# Nanobody design against a Streptomycetaceae permease

Target, a permease or possibly one domain of it: MEDPGPRAVYLLFSEPTRPFGDDPTLDFLVKARGQWVAIETLVRTWDGDGLDTFLSSLAEDFRGWEGSRAWRSLERDLTLSAEHRPGGYVQVTWGIHDRPPSEEWHFETTTVHAAGEEMRNLAAEFRTFLTSTVE

Starting nanobody: QVQLVESGGALVQPGGSLRLSCAASGFTIKDGILRWYRQAPGKEREWVAGMGNDPDRISYEDSVKGRFTISRDDARNTVYLQMNSLKPEDTAVYYCNVDFKENYWGQGTQVTVSS

Here is the predicted structure of the unmutated complex.
């Protein structure tokens, strides 16, 4: 029985900040790390752009939906595309984009989550993250 | 040359209205974060209103909610601030800010609310 290799790419979200104080700008870092991947970018959002509520909505529709559901950060530095798969899974494709819209490169990685509970947990993690700003 | 130019500041009586304009040249405001700030003498600059390129991305500082309206005209490359029910505490220099990968500021326009 073969274990998955060390070729997985994982995403780290860190350093949520409000660089302009009480205005709605909320920034955070996203890093994609793996054996041959090291990407880091700053994501600027409008109060998180509802990333946590987007993920909650996917969890609420655990029975599925047709096609793809999309989310994007304010400046499109970070994008998500979610598809419900047979067997009760949600496939999320995460996009990290270089200086949209002119974009010379972008990177994509896919994570798979059990519909319902895992999606709900992911949404809760992001809700906590987006409200825990670092000064 | 890249510039933002505010206009429309004036002396008005309490309860009056003004519309500020902020014209951009040398870059487009489309897809940018649009903000108005103000600074009263001897005070720090404070955020007043902001909007993105989406109807759901509009927000106001609490003391101006219901009185001020931010808007955009992408075809004219211009940001507006409609100010109604003006109060003496609204007296300040008002600055336009456009932010999309680069951060641009205008020179300011003076609004004075006094009887």
């Amino acid at each position: 029985m073969e274990d998955p290799g060390p070729r997985a790419v994982y995403l780290l979200f860190s350093e949520p900040t409000r660089p302009f104080g009480d205005d709605p700008t909320l920034d955070f870092l996203v890093k994609a790390r793996g054996q041959w991947v090291a990407i880091e970018t700053l994501v600027r959002t409008w109060d998180g752009d509802g990333l946590d509520t987007f993920l909650s909505s996917l969890a609420e529709d655990f029975r599925g939906w047709e096609g793809s559901r999309a989310w994007r950060s304010l400046e499109r530095d970070l994008t998500l595309s979610a598809e419900h798969r047979p067997g009760g899974y949600v496939q999320v494709t995460w996009g990290i984009h270089d200086r949209p819209p002119s974009e010379e490169w972008h990177f994509e990685t896919t994570t798979v989550h059990a519909a319902g509970e895992e999606m709900r947990n992911l949404a809760a993690e992001f809700r906590t993250f987006l409200t825990s700003t670092v000064e | 040359q890249v510039q933002l130019v505010e206009s429309g500041g004036a002396l008005v009586q309490p309860g009056g209205s003004l519309r500020l304009s902020c014209a951009a040249s040398g870059f487009t405001i489309k897809d940018g974060i649009l903000r108005w700030y103000r600074q009263a003498p001897g005070k720090e600059r404070e955020w007043v209103a902001g909007m993105g390129n989406d109807p759901d991305r509009i927000s106001y500082e609490d003391s101006v909610k219901g009185r001020f309206t931010i808007s955009r005209d992408d075809a004219r490359n211009t940001v507006y601030l409609q100010m109604n029910s003006l109060k003496p505490e609204d007296t300040a220099v008002y600055y336009c800010n456009v932010d999309f990968k680069e951060n641009y500021w205008g020179q300011g326009t003076q609004v004075t609310v006094s009887s």

The target site combines strand residues Thr25, Arg44, Trp46 and Arg72 with loops carrying Phe20, Asp23, Pro24, Asp49, Leu74, Arg76 and Pro100. Numbering runs sequentially along each chain, without an antibody scheme. However plausible, all structures and binding effects here are computed, not measured.

Each trial mutates the baseline, the best design so far. Mutated residues belong to the binder, and their contact partners to the target.

## Trial 1

Isoleucine 58 to threonine in CDR2 accompanies lysine 101 to glycine in CDR3. Ile58 grazes the target's Trp46, and Lys101 rests against its Arg99. Once these mutations are introduced, the predicted interaction weakens sharply. No reliable binding pose emerges, and the two modest original contacts do not explain so large a loss.

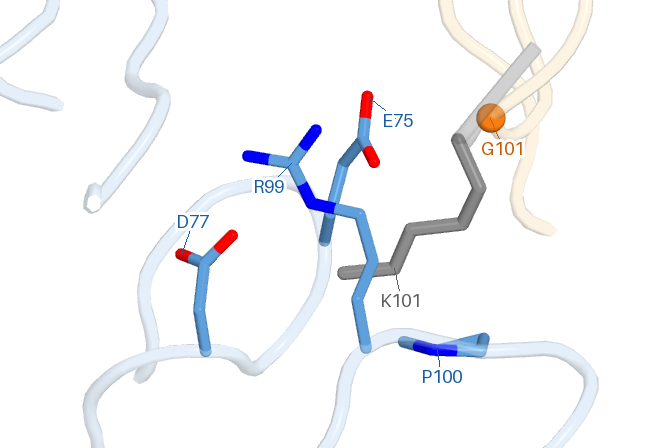
Lysine 101 to glycine near target Arg99 and Pro100, with the old side chain gray, the new orange and target residues blue. Dashes in these pictures mark polar contacts in a single prediction; the text goes by what most predictions agree on, which may be fewer bonds.

## Trial 2

The mutations are arginine 35 to glutamine and arginine 57 to asparagine. Arg35, in CDR1, touches Phe20, forms a salt bridge with Asp23 and hydrogen-bonds to Thr25. Arg57, in CDR2, lies against Trp46 and Leu74 and pairs with Asp49. Each also sits near a target arginine.

Binding is expected to fall far below the baseline, and the pose is uncertain. Shorter, neutral amides probably cannot replace the arginines' reach and charge.

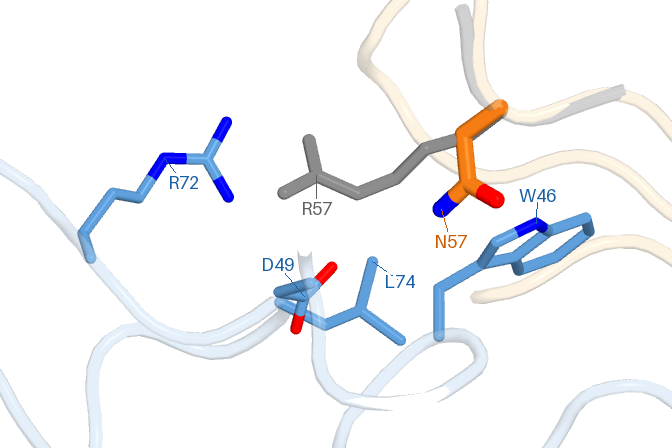
Arginine 57 to asparagine, overlaid on the baseline pose, with target Trp46, Asp49, Arg72 and Leu74.

## Trial 3

Arginine 57 to glycine comes with aspartate 99 to serine. The original residues form salt bridges with the target's Asp49 and Arg44, respectively. This variant is a worse predicted binder than the baseline. It has no dependable pose, plausibly because both charge pairs are gone.

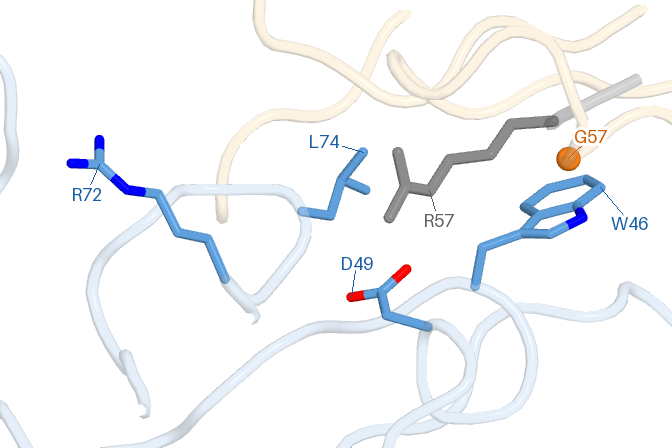
Arginine 57 to glycine, with target Trp46, Asp49, Arg72 and Leu74.

## Trial 4

CDR3 receives aspartate 99 to asparagine and asparagine 103 to serine. Asp99 pairs with the target's Arg44, while Asn103 brushes Phe20. Checked in silico, this looks like a downgrade, with no trustworthy pose. Asparagine keeps aspartate's approximate shape, suggesting that charge matters, although the second mutation may contribute.

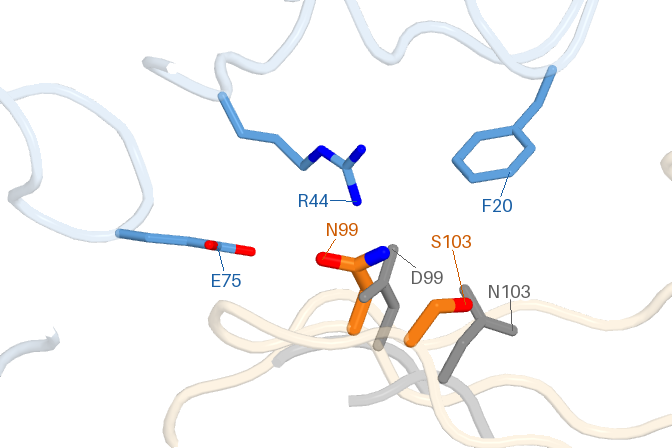
Aspartate 99 to asparagine and asparagine 103 to serine, with target Phe20, Arg44 and Glu75.

## Trial 5

Arginine 35 to asparagine joins lysine 101 to glycine. Arg35 reaches the target's Phe20, Asp23 and Thr25, and Lys101 touches Arg99. There is reason to expect much weaker binding. The placement is unresolved, and losing Arg35's richer network is the likelier cause.

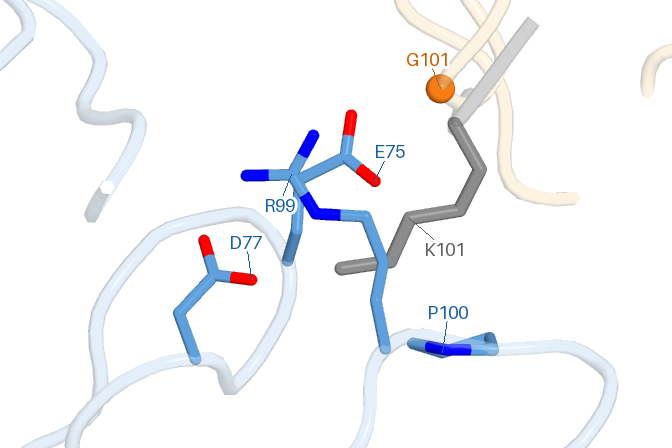
Lysine 101 to glycine, with target Glu75, Asp77, Arg99 and Pro100.

## Trial 6

Aspartate 99 to isoleucine and lysine 101 to isoleucine replace the residues meeting the target's Arg44 and Arg99, respectively. With both introduced, the modelled interaction weakens greatly. No convincing pose remains, perhaps because a hydrocarbon side chain offers Arg44 no countercharge.

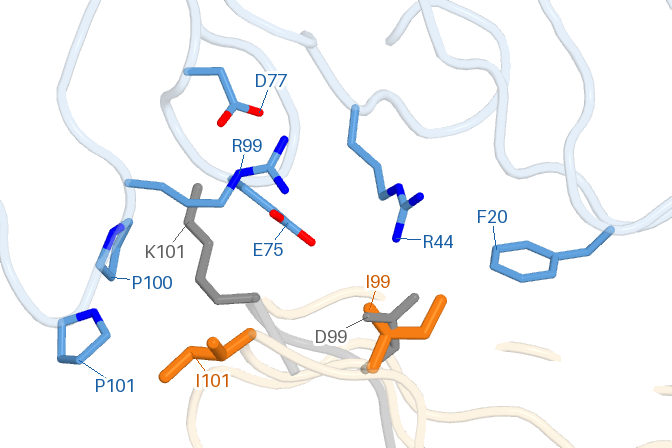
Aspartate 99 and lysine 101, each to isoleucine, with target Phe20, Arg44, Arg99 and Pro100.

## Trial 7

Isoleucine 33 to leucine in CDR1 accompanies arginine 57 to tyrosine. Ile33 contacts the target's Arg44 and Leu74, while Arg57 spans Trp46, Leu74 and Asp49. Binding is expected to decrease steeply, and the pose is unsettled. Tyrosine offers a broad surface but no salt bridge to Asp49, and leucine's different branching may also fit poorly.

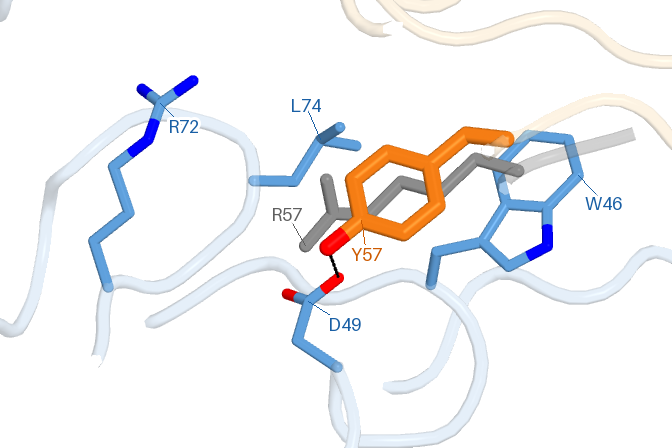
Arginine 57 to tyrosine, with target Trp46, Asp49, Arg72 and Leu74.

## Trial 8

The mutations are methionine 51 to histidine in CDR2 and lysine 101 to arginine. Met51 skims the target's Trp46, and Lys101 leans on Arg99. This variant is a better predicted binder, and both mutations enter the baseline.

His51 remains marginal to Trp46. Arg101 hydrogen-bonds to the target's Ser102, though it sits near the like-charged Arg99. That bond may help, but neither mutation is tested alone.

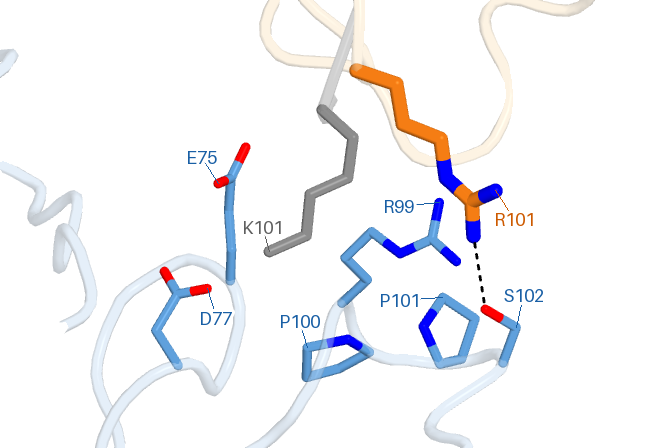
Lysine 101 to arginine, with target Arg99, Pro100, Pro101 and Ser102.

## Trial 9

CDR2 receives glycine 50 to lysine and glycine 52 to leucine. Both glycines lightly touch the target's Trp46, and Gly52 also grazes Leu74. Computationally, this looks like a major downgrade, without a credible pose. There may be no room for large side chains where the backbone approaches so closely.

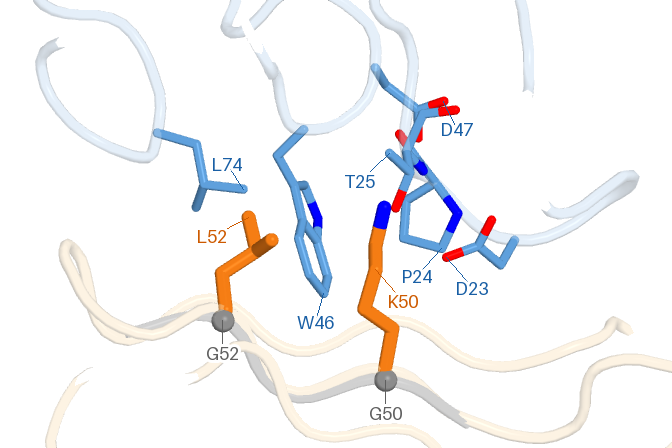
Glycine 50 to lysine and glycine 52 to leucine, overlaid on the baseline pose, with target Pro24, Trp46 and Leu74.

## Trial 10

Asparagine 53 to tyrosine in CDR2 joins arginine 101 to threonine. Asn53 hydrogen-bonds to the backbone of the target's Leu74, and Arg101 to Ser102. There is reason to expect weaker binding.

Tyr53 lies against Arg76 and Pro100, while Thr101 has no lasting partner. Binder Asp31, Ile33 and Tyr37 gain contacts with Pro100, Trp46 and Asp23, respectively. These apparently fail to offset the two lost hydrogen bonds.

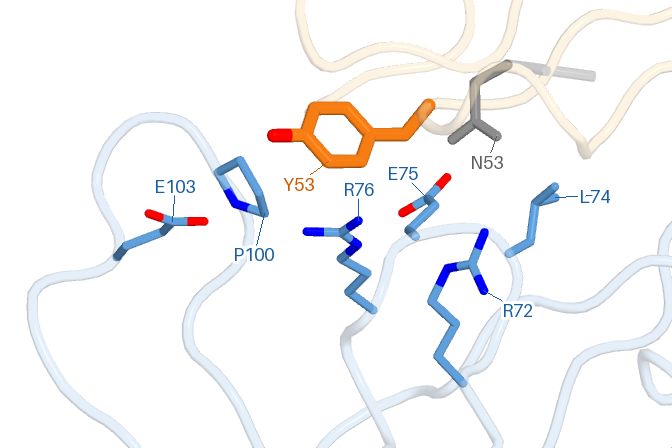
Asparagine 53 to tyrosine, with target Leu74, Arg76 and Pro100.

## Trial 11

Glycine 32 to tyrosine in CDR1 accompanies asparagine 53 to serine. Gly32 has no steady contact, and Asn53 bonds to the target's Leu74 backbone. Once both are introduced, the predicted interaction weakens.

Tyr32 rests on Pro100 and hydrogen-bonds to its backbone, while Ser53 only brushes Leu74. Binder Ile33, Trp47 and Asp99 also gain interactions, so the contacts do not readily explain the decline.

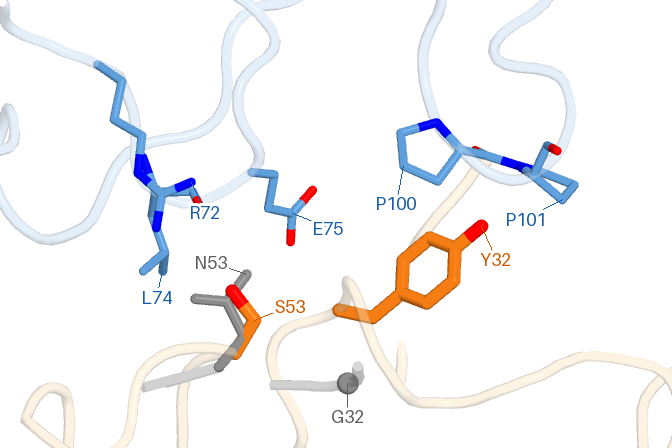
Glycine 32 to tyrosine and asparagine 53 to serine, with target Leu74 and Pro100.

## Trial 12

The mutations are aspartate 31 to methionine in CDR1 and arginine 101 to histidine. Asp31 lacks a steady partner, while Arg101 bonds to the target's Ser102. Binding is expected to stay about level, and the baseline is kept.

Met31 also finds no partner. His101 touches Arg99 and hydrogen-bonds to the Pro100 backbone, perhaps trading one bond for a comparable one.

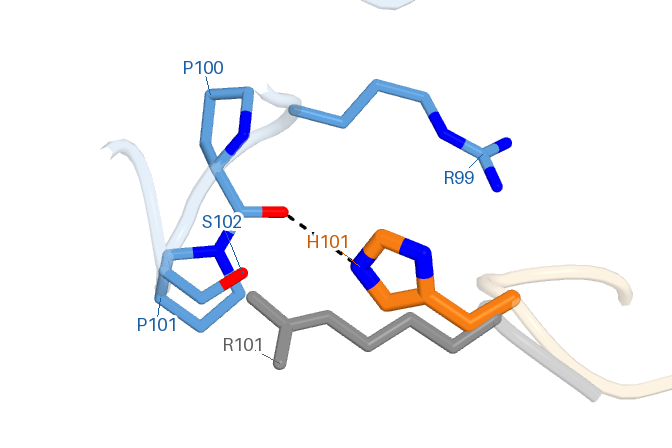
Arginine 101 to histidine, with target Arg99, Pro100 and Ser102.

## Trial 13

CDR2 receives arginine 57 to leucine and serine 59 to leucine. Both original residues touch the target's Trp46, and Arg57 also reaches Leu74 and Asp49. The variant is a far worse predicted binder, with no reliable placement. Loss of the Asp49 salt bridge is again a plausible cause, which leaves Leu59's own effect unknown.

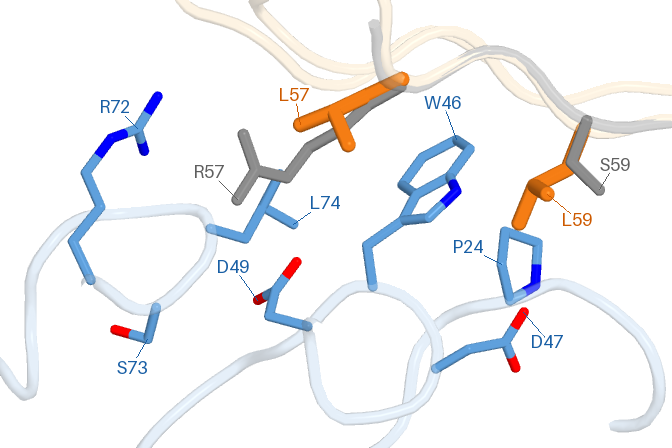
Arginine 57 and serine 59, each to leucine, overlaid on the baseline pose, with target Trp46, Asp49 and Leu74.

## Trial 14

Isoleucine 33 to tryptophan comes with arginine 101 to glycine. Ile33 sits against the target's Arg44 and Leu74, and Arg101 bonds to Ser102. In silico, this looks like a large step down, and the pose is indeterminate. The bulky indole may crowd the space around Arg44 and Leu74.

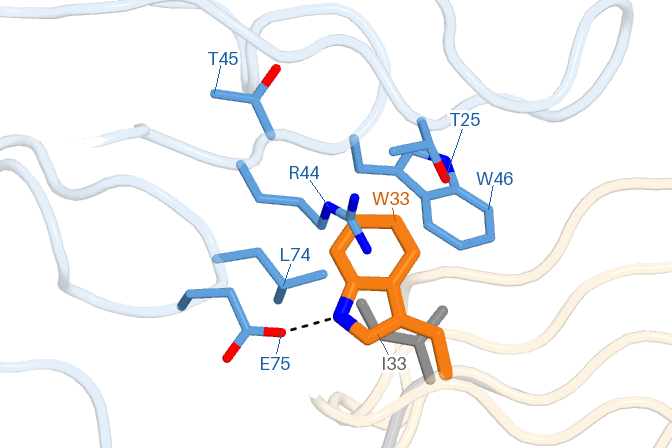
Isoleucine 33 to tryptophan, with target Arg44, Trp46 and Leu74.

## Trial 15

Serine 59 to isoleucine joins arginine 101 to glycine. Ser59 touches the target's Trp46, and Arg101 bonds to Ser102. There is reason to expect much stronger binding, and both mutations enter the baseline alongside His51.

Ile59 contacts both Pro24 and Trp46, while Gly101 has no steady partner. Binder Ile33 and Arg35 now meet Trp46, and Tyr37 hydrogen-bonds to Asp23, though Asn53 loses its bond to Leu74. Better hydrophobic packing around Trp46 probably helps, but Ile59 is not tested alone. Gly101 is evidently tolerated here, which points toward its companion mutations in trials 1, 5 and 14.

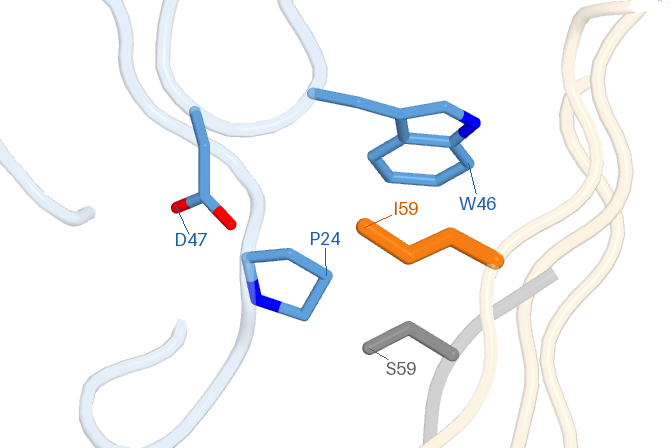
Serine 59 to isoleucine, with target Pro24, Trp46 and Asp47.

## Trial 16

The mutations are isoleucine 59 to phenylalanine and aspartate 99 to glycine. Ile59 lies against the target's Pro24 and Trp46, and Asp99 pairs with Arg44. With these introduced, the computed interaction weakens severely and no clear pose remains. The missing salt bridge, an oversized ring or both could be responsible.

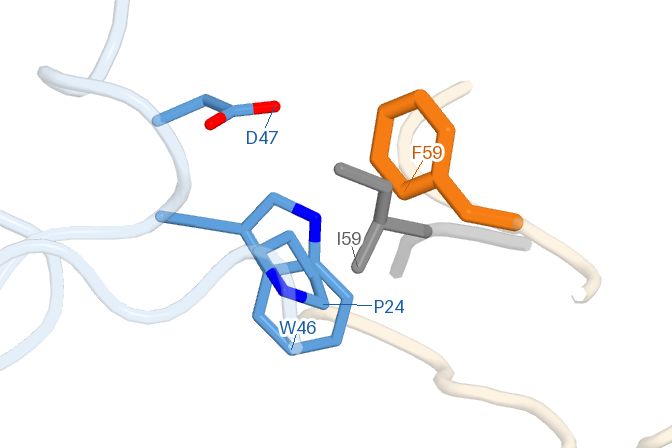
Isoleucine 59 to phenylalanine, with target Pro24, Trp46 and Asp47.

## Trial 17

Arginine 35 to serine accompanies aspartate 54 to asparagine in CDR2. Arg35 contacts the target's Phe20, Trp46 and Thr25, while Asp54 forms salt bridges with Arg72 and Arg76. Binding is expected to drop far below the baseline, with the pose in doubt. Serine is probably too short to preserve Arg35's contacts, and asparagine cannot balance the two target arginines.

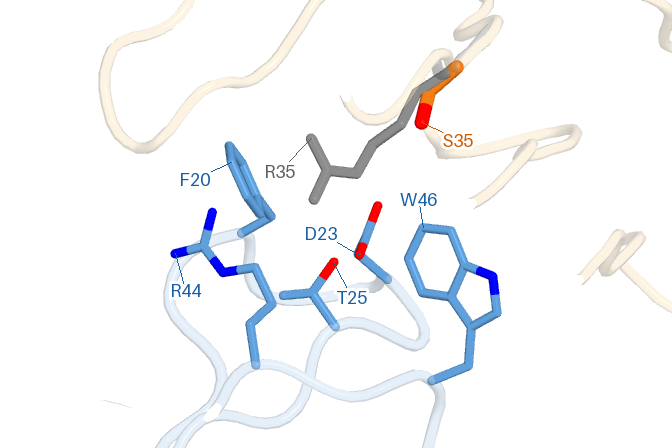
Arginine 35 to serine, overlaid on the baseline pose, with target Phe20, Thr25, Arg44 and Trp46.

## Final design and what the target favors

The best design comes from trial 15 and carries methionine 51 to histidine, serine 59 to isoleucine and lysine 101 to glycine. It is predicted to bind far better than the starting nanobody, with moderate confidence in the interface.

Final sequence: QVQLVESGGALVQPGGSLRLSCAASGFTIKDGILRWYRQAPGKEREWVAGHGNDPDRIIYEDSVKGRFTISRDDARNTVYLQMNSLKPEDTAVYYCNVDFGENYWGQGTQVTVSS

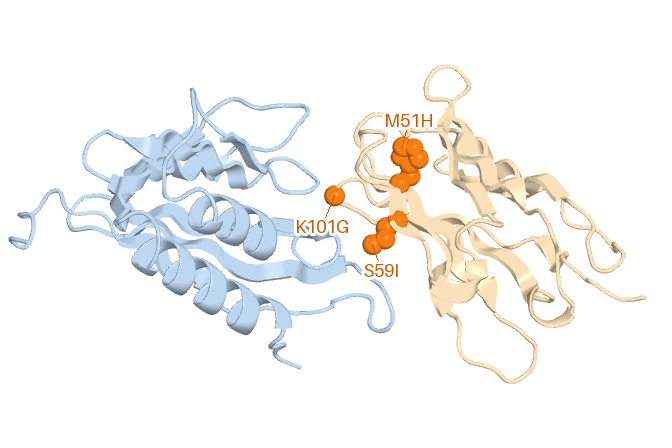
The final complex, with the target pale blue, the binder pale orange and side chains that differ from the start as orange spheres.

The predictions favor close packing around the target's Trp46, supplied by binder Ile33, Arg35, Arg57 and Ile59. A medium-sized, branched hydrophobic side chain appears to suit position 59, where it also reaches Pro24. Binder framework residues Tyr37 and Trp47 engage the neighboring Asp23.

Around this patch, they favor complementary charge: binder Arg57 against Asp49, Asp99 against Arg44, and Asp54 and Asp56 against Arg72, with Asp54 also reaching Arg76. Position 35 appears to need arginine's length and hydrogen bonding to meet Phe20 and Thr25. Position 101 is more permissive and need not touch the target.

The predictions argue against replacing binder Arg35, Arg57 or Asp99, exchanging Ile33, or adding bulk at Gly50 and Gly52. Because every trial pairs two mutations, these preferences are inferences, best supported where several different replacements fare poorly.